The target is chorismate mutase from Alphaproteobacteria.

Target sequence: MTSYKPAQDCNSMAELRLEIDAIDMALVDLLARRAGYIDRAVDLKPTEGLPARIPARVNEVLANVSKRAAESGLDPQLAETLWTELIEWSIQRESDTLGG

Starting binder sequence: SEDEERVARLQAMMKAVFKKQDPIYDRVAEIEKEIAKPGVSEEARRRGEAEIEALEARLEPLRDRIKYLYRQIQALKARIAAARAAAQ

Computed backbone of the complex, before any changes:
Amino acid sequence: MTSYKPAQDCNSMAELRLEIDAIDMALVDLLARRAGYIDRAVDLKPTEGLPARIPARVNEVLANVSKRAAESGLDPQLAETLWTELIEWSIQRESDTLGG
Amino acid sequence: SEDEERVARLQAMMKAVFKKQDPIYDRVAEIEKEIAKPGVSEEARRRGEAEIEALEARLEPLRDRIKYLYRQIQALKARIAAARAAAQ
């Protein structure tokens, strides 16, 4: 795990931006890994007869990330907004491949 | 080619089955939201759960059809790939 300088220990915008940039790169790496699982889902879903969009599962994921955000001190509405976009992107990518 | 046309036809059939699944999954999600509301009676909750069970029963044969169509598509794609490799 990379150790980040606490925000209160950043004594300039240059120092703060270095930490934010580092976090952004780690976020991109995690999103790329998530996208890899979405690509795997394209192969697995038809073996189980499942479509790209399952609304009950979408609602469950949004509830889970909103709950985790609240527990972690992140605004749950921000998490819901971000995951709504991630989920829609993922469904479209699966649908383009599955023809759904 | 004829084999590629067959793959496309099978894919279109599978897409049609996905389209039949969509409104059923939408209804399940709608019912789950309805019965999760505060103040819903136990009777209304049980009716909603029974409706979900009936909807899941309607999904089962559609899932089986997708599994079948997908197996046919994968087998045909493997035959096309083998034929192309043999032609090199």

Every structure and every effect on binding described here is predicted by computer, not measured.

## Candidate 1

Q: What does K67S, in the binder's second helix, do to the starting design?

A: It is expected to hurt badly. Lys67 lies against the target's Thr47 and Glu48, and with serine there the binder has no reliably predicted placement. Serine is probably too short to cover that surface. The starting design remains the template, the best design so far and the base for new mutations.

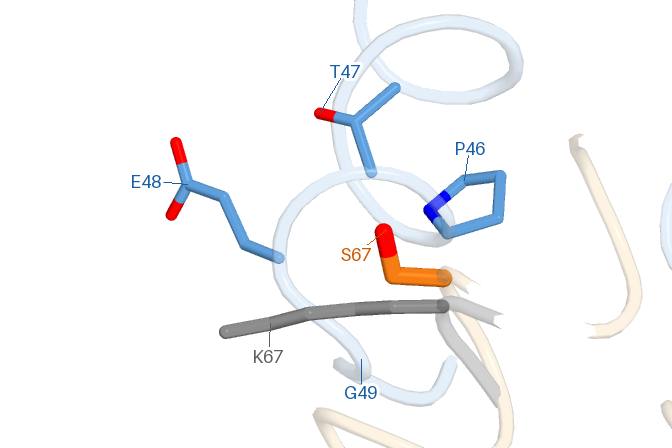
K67S overlaid on the template's pose, with the old side chain gray, the new one orange and target residues Pro46 to Gly49 blue. Only one of the repeated predictions is pictured each time, with dashes for its possible hydrogen bonds; the text follows the consensus of the predictions, so the two can differ.

## Candidate 2

Q: How do E32G and R63F fare together?

A: The pair is expected to hurt severely. In the template, Glu32 grazes the target's Ala56 and Arg63 rests on its loop residue Gly49. The mutant's docking is uncertain. Glycine may loosen the first helix, or a rigid ring may fit the loop poorly.

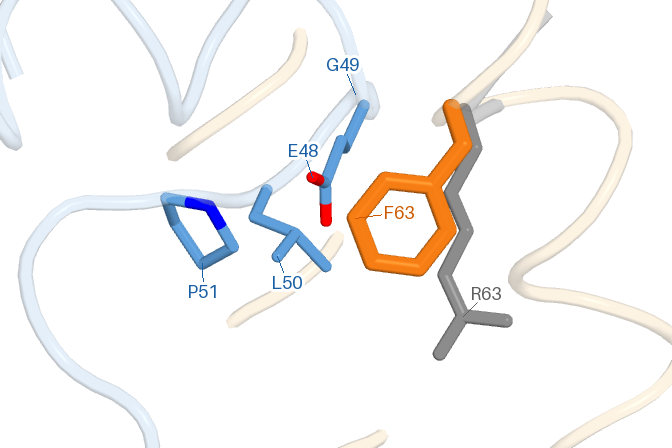
R63F overlaid on the template's pose, beside target residues Glu48 to Pro51.

## Candidate 3

Q: What about R63N with K67V?

A: These mutations are expected to hurt a great deal. The binder's Arg63 and Lys67 together cover target residues Thr47 to Gly49, and no clear binding mode emerges without them. Both replacements are shorter and uncharged, so lost reach or lost charge could be responsible.

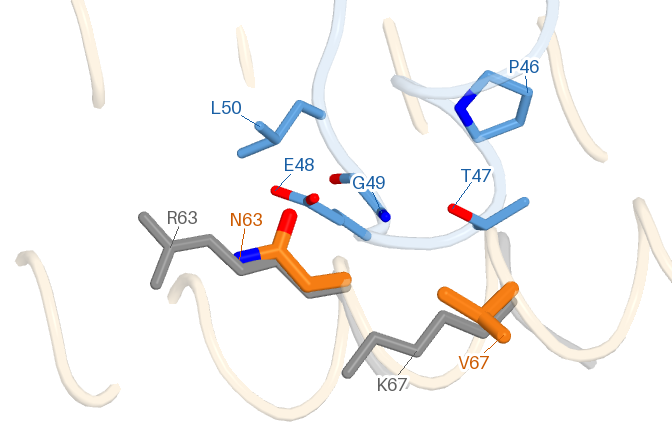
R63N and K67V set on the template's pose, near target residues Pro46 to Leu50.

## Candidate 4

Q: What follows from Q21Y in the first helix?

A: It is expected to hurt sharply. The binder's Gln21 forms a hydrogen bond to the backbone of target Gly49, whereas the tyrosine version cannot be placed with confidence. A bulky ring probably cannot reproduce the geometry of that flexible amide.

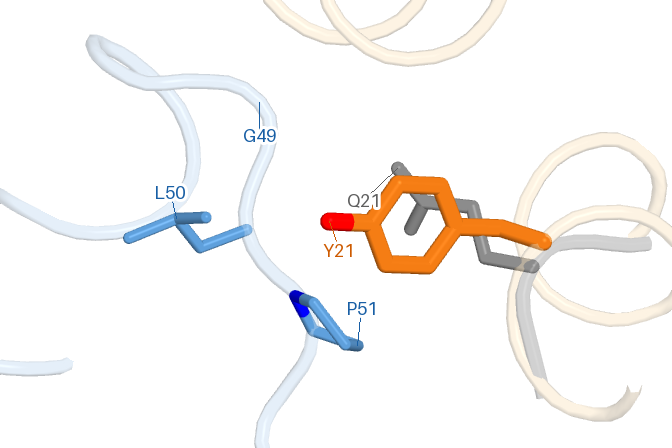
Q21Y overlaid on the template's pose, with target Gly49, Leu50 and Pro51.

## Candidate 5

Q: How does the binder respond to M14K and R63Q?

A: The combination is expected to hurt greatly. The template's Met14 brushes target Leu98 while Arg63 meets target Gly49, and the mutant yields no dependable complex. Every replacement of Arg63 so far fares poorly, but each comes with a second mutation that could be to blame.

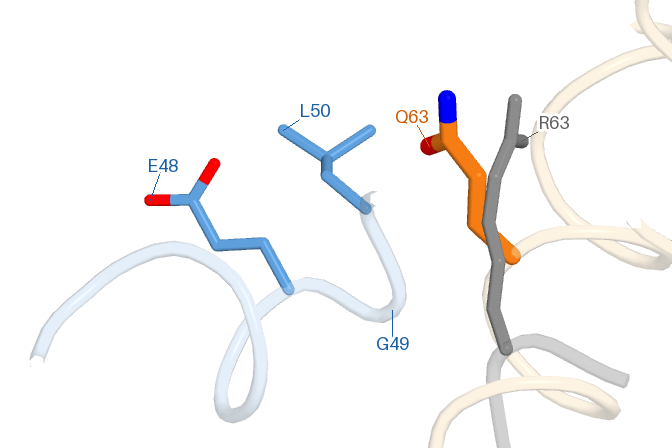
R63Q beside target Glu48, Gly49 and Leu50.

## Candidate 6

Q: What does I66V do in the second helix?

A: It is expected to help. Valine sits against the target's Pro46 and Gly49 just as isoleucine does, keeping a branched, nonpolar shape with one carbon fewer. It may fit this spot more comfortably, although the unchanged contacts do not explain the gain. I66V enters the template.

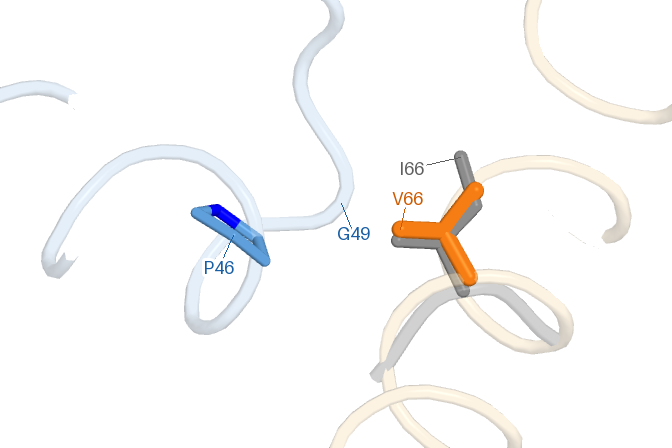
I66V with target Pro46 and Gly49.

## Candidate 7

Q: What happens when Q21K and Y70F are added?

A: They are expected to hurt heavily. In the template, Gln21 bonds to the backbone of target Gly49 and Tyr70 leans on target Pro46 and Thr47. The mutant has no trustworthy placement. Losing the amide may be enough, given Q21Y, but the missing tyrosine hydroxyl could also matter.

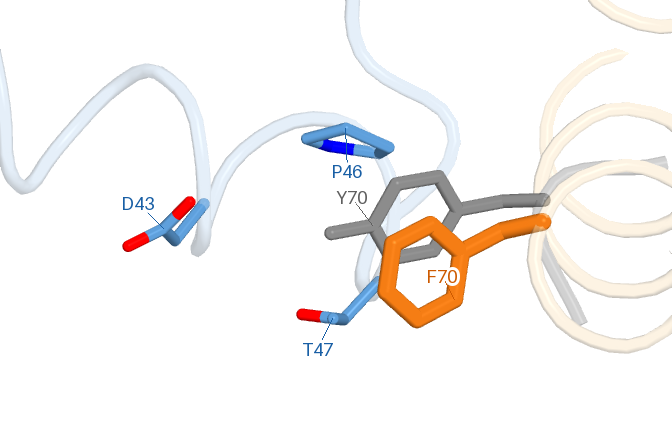
Y70F set on the template's pose, near target Asp43, Pro46 and Thr47.

## Candidate 8

Q: How do F18I and Y25L affect the design?

A: Together they are expected to hurt badly. The binder's Phe18 and Tyr25 both touch target Pro51, and Tyr25 also reaches target Ile54. With both rings gone, the docking is unresolved. Aromatic faces stack well on proline, which smaller aliphatic side chains may be unable to match.

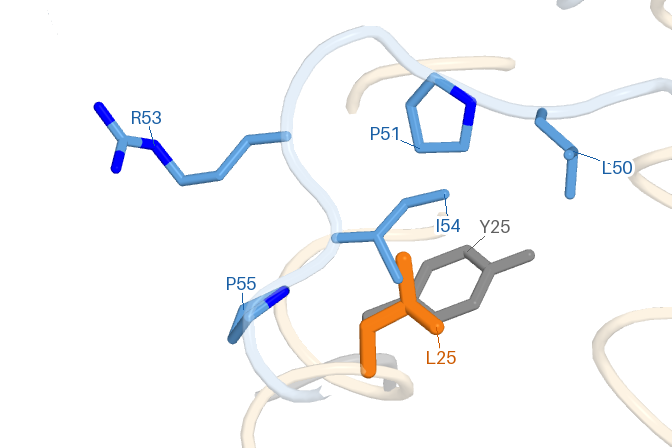
Y25L overlaid on the template's pose, with target residues including Pro51, Ile54 and Pro55.

## Candidate 9

Q: What is the effect of V66A with K67G?

A: The pair is expected to hurt severely. Binder Ala66 keeps target Gly49 but loses Pro46. Where Lys67 covers target Thr47, Glu48 and Gly49, glycine only skims Pro46 and Gly49. Thinner packing and a more flexible helix are both plausible causes.

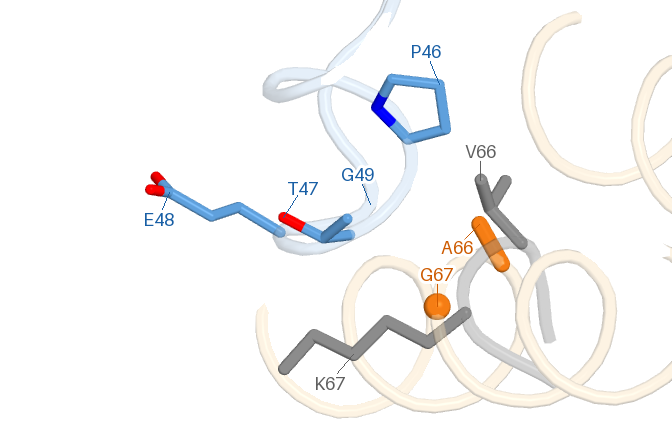
V66A and K67G beside target residues Pro46 to Gly49.

## Candidate 10

Q: Where do E32L and K67Y lead?

A: They are expected to hurt a great deal. The template's Glu32 lightly touches target Ala56, and its Lys67 runs along target Thr47 to Gly49. No convincing complex is predicted after the swap. Tyrosine has neither the flexibility nor the charge of lysine, though leucine's share of the loss is unknown.

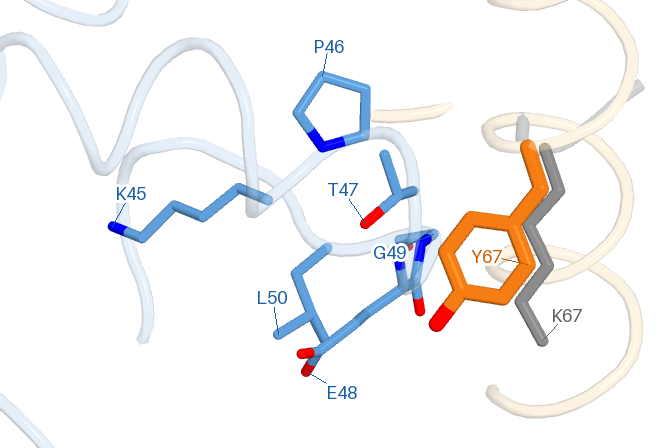
K67Y set on the template's pose, near target residues Lys45 to Leu50.

## Candidate 11

Q: What comes of Y25K and A29H?

A: This candidate is expected to hurt binding greatly. Binder Tyr25 and Ala29 cover a nonpolar target patch made of Pro51, Ile54, Pro55 and Ala56, and the mutant's position is uncertain. Lysine brings a charge to that patch, while histidine may crowd a space suited to a methyl group.

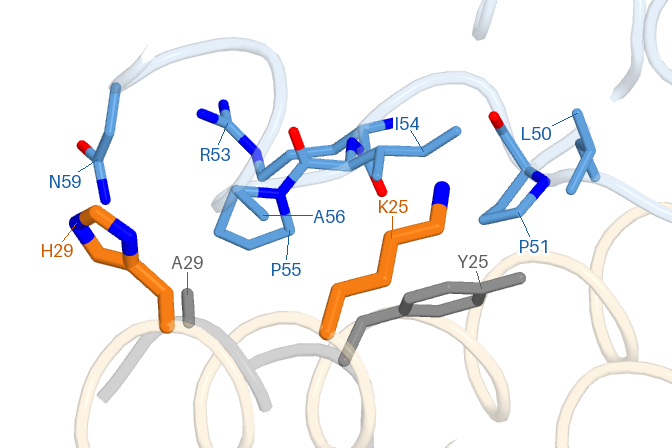
Y25K and A29H overlaid on the template's pose, with target residues including Pro51, Ile54, Pro55 and Ala56.

## Candidate 12

Q: How does F18W fare alongside K67E?

A: The two are expected to hurt sharply. The template sets Phe18 on target Pro51 and Lys67 on target Thr47 to Gly49, while the mutant finds no dependable placement. Tryptophan may be too large, and glutamate may repel the target's Glu48.

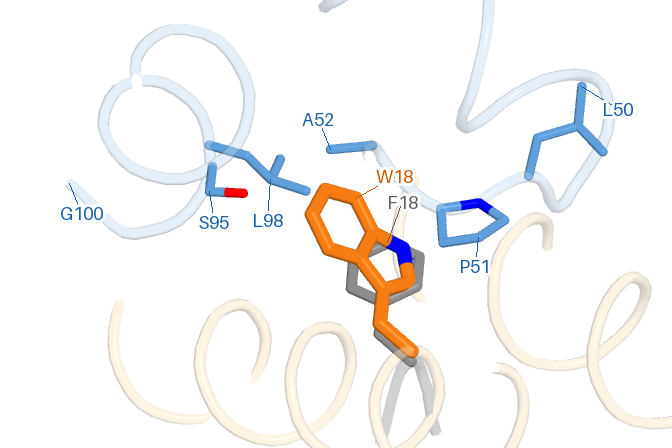
F18W among target residues including Pro51, Leu98 and Gly100.

## Candidate 13

Q: What does K67R do on its own?

A: It is expected to hurt badly. Arginine keeps the contacts with target Thr47 and Glu48 and adds a hydrogen bond to the Glu48 backbone, but gives up lysine's contact with Gly49. These shifts do not readily explain so large a drop. Positive charge alone is apparently not enough here.

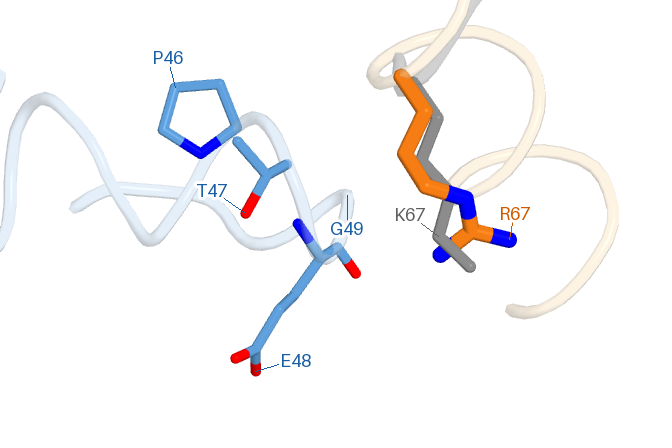
K67R beside target residues Pro46 to Gly49.

## Candidate 14

Q: And M14Y, in the first helix?

A: It is expected to hurt severely. The binder's Met14 makes only glancing contact with target Leu98, yet tyrosine leaves the whole docking in doubt. So light a contact explains little, though a stiff ring may be hard to accommodate there.

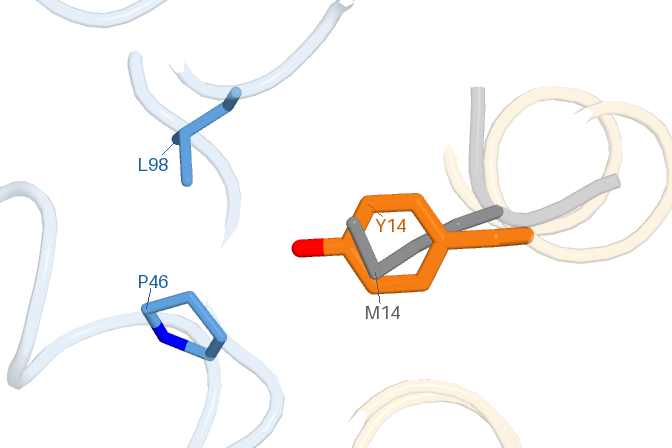
M14Y with target Pro46 and Leu98.

## Candidate 15

Q: What results from A29D and Y70D?

A: They are expected to hurt heavily. Binder Ala29 sits against target Pro55 and Ala56, and Tyr70 against target Pro46 and Thr47. With two aspartates, no reliable arrangement appears. Burying short, charged side chains against these largely nonpolar surfaces is probably costly.

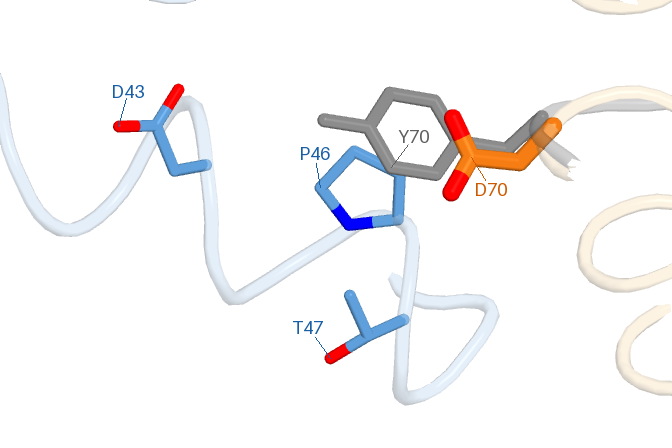
Y70D set on the template's pose, near target Asp43, Pro46 and Thr47.

## Candidate 16

Q: How do A8R and K33L fare together?

A: The pair is expected to help. Binder Lys33 has no consistent contact with the target, but leucine settles against target Asn59. Binder position 8 makes no lasting contact as alanine or arginine. The added packing is a plausible cause, though neither mutation is tested alone. Both join I66V in the template.

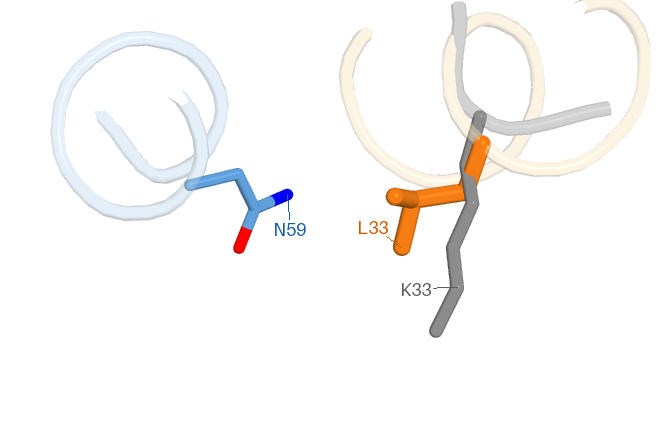
K33L beside target Asn59.

## Candidate 17

Q: What is the effect of D26E?

A: It is expected to make little difference. Binder Asp26 just reaches target Pro55, and the longer glutamate lies more fully against it. Elsewhere, binder Arg63 loses a contact that it makes with target Leu50 in the template. The two shifts may cancel, or both may be minor. The template keeps Asp26.

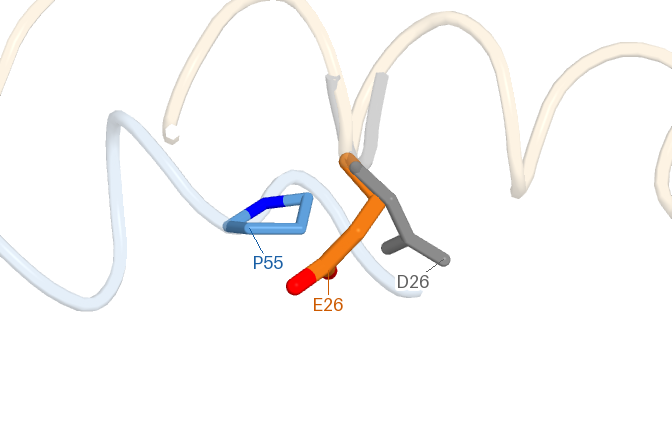
D26E beside target Pro55.

## Candidate 18

Q: What happens with M14R and Y70H?

A: They are expected to leave binding about the same. Histidine keeps tyrosine's contacts with target Pro46 and Thr47, suggesting that another polar ring can serve. Arginine brushes target Pro46 and Thr97 as well as the Leu98 that methionine touches, while binder Val66 loses its contact with Pro46. Neither mutation is carried forward.

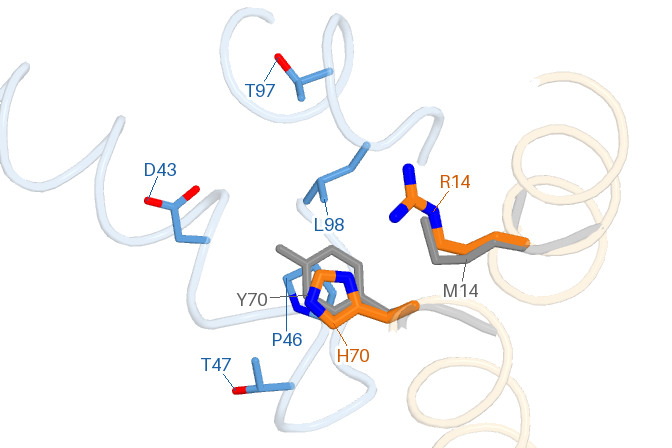
M14R and Y70H with target Asp43, Pro46, Thr47, Thr97 and Leu98.

## Candidate 19

Q: What do D22A and I24L do in the first helix?

A: They are expected to help. Neither position holds a steady contact with the target before or after, and binder Arg63 loses its contact with target Leu50, so the contacts do not explain the gain. Alanine and leucine favor helices more than aspartate and isoleucine do, which may steady the stretch carrying the binder's Gln21 and Tyr25. Both mutations enter the template.

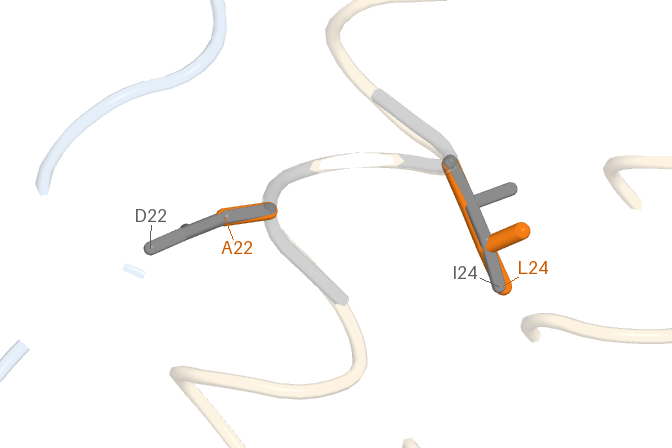
D22A and I24L, with no target residue near enough to be drawn.

## The best design and what the target favors

Candidate 19 is the best design overall, carrying A8R, D22A, I24L, K33L and I66V. It is predicted to be far better than the starting binder, and its interface is modelled with confidence.

Final binder sequence: SEDEERVRRLQAMMKAVFKKQAPLYDRVAEIELEIAKPGVSEEARRRGEAEIEALEARLEPLRDRVKYLYRQIQALKARIAAARAAAQ

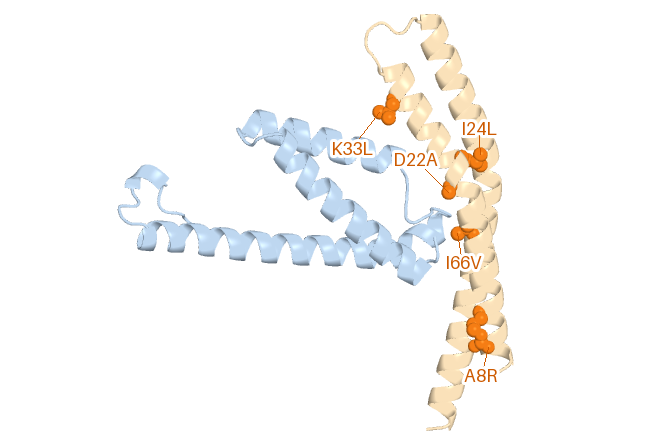
The whole final complex, with the target pale blue, the binder pale orange and the side chains that differ from the start as orange spheres.

The predictions favor a binder whose two helices cover the target from Pro46 to Ala56. On the first helix, that means aromatic rings at Phe18 and Tyr25 around target Pro51, with Tyr25 also meeting target Ile54. It also means an amide at Gln21 for the backbone of target Gly49, and a small, nonpolar Ala29 against target Pro55 and Ala56. In the final complex the binder reaches the target's tail too, with Phe18 on target Leu98 and Gly100, and Lys15 on target Gly99.

On the second helix, the predictions favor a long Arg63 over target Gly49, a compact Val66 against target Pro46 and Gly49, and Lys67 beside target Glu48, where neither serine nor arginine substitutes. Binder position 70 appears to suit a polar ring on target Pro46 and Thr47, either tyrosine or possibly histidine.

They disfavor replacing the binder's Lys67 or putting tyrosine at its positions 14 or 21. Paired mutations also argue, less directly, against removing the aromatic rings, introducing glycine into the helices or placing charges on the nonpolar patches. The predicted gains come from a small trim within the interface and from helix-friendly residues around it, with the central contacts left in place.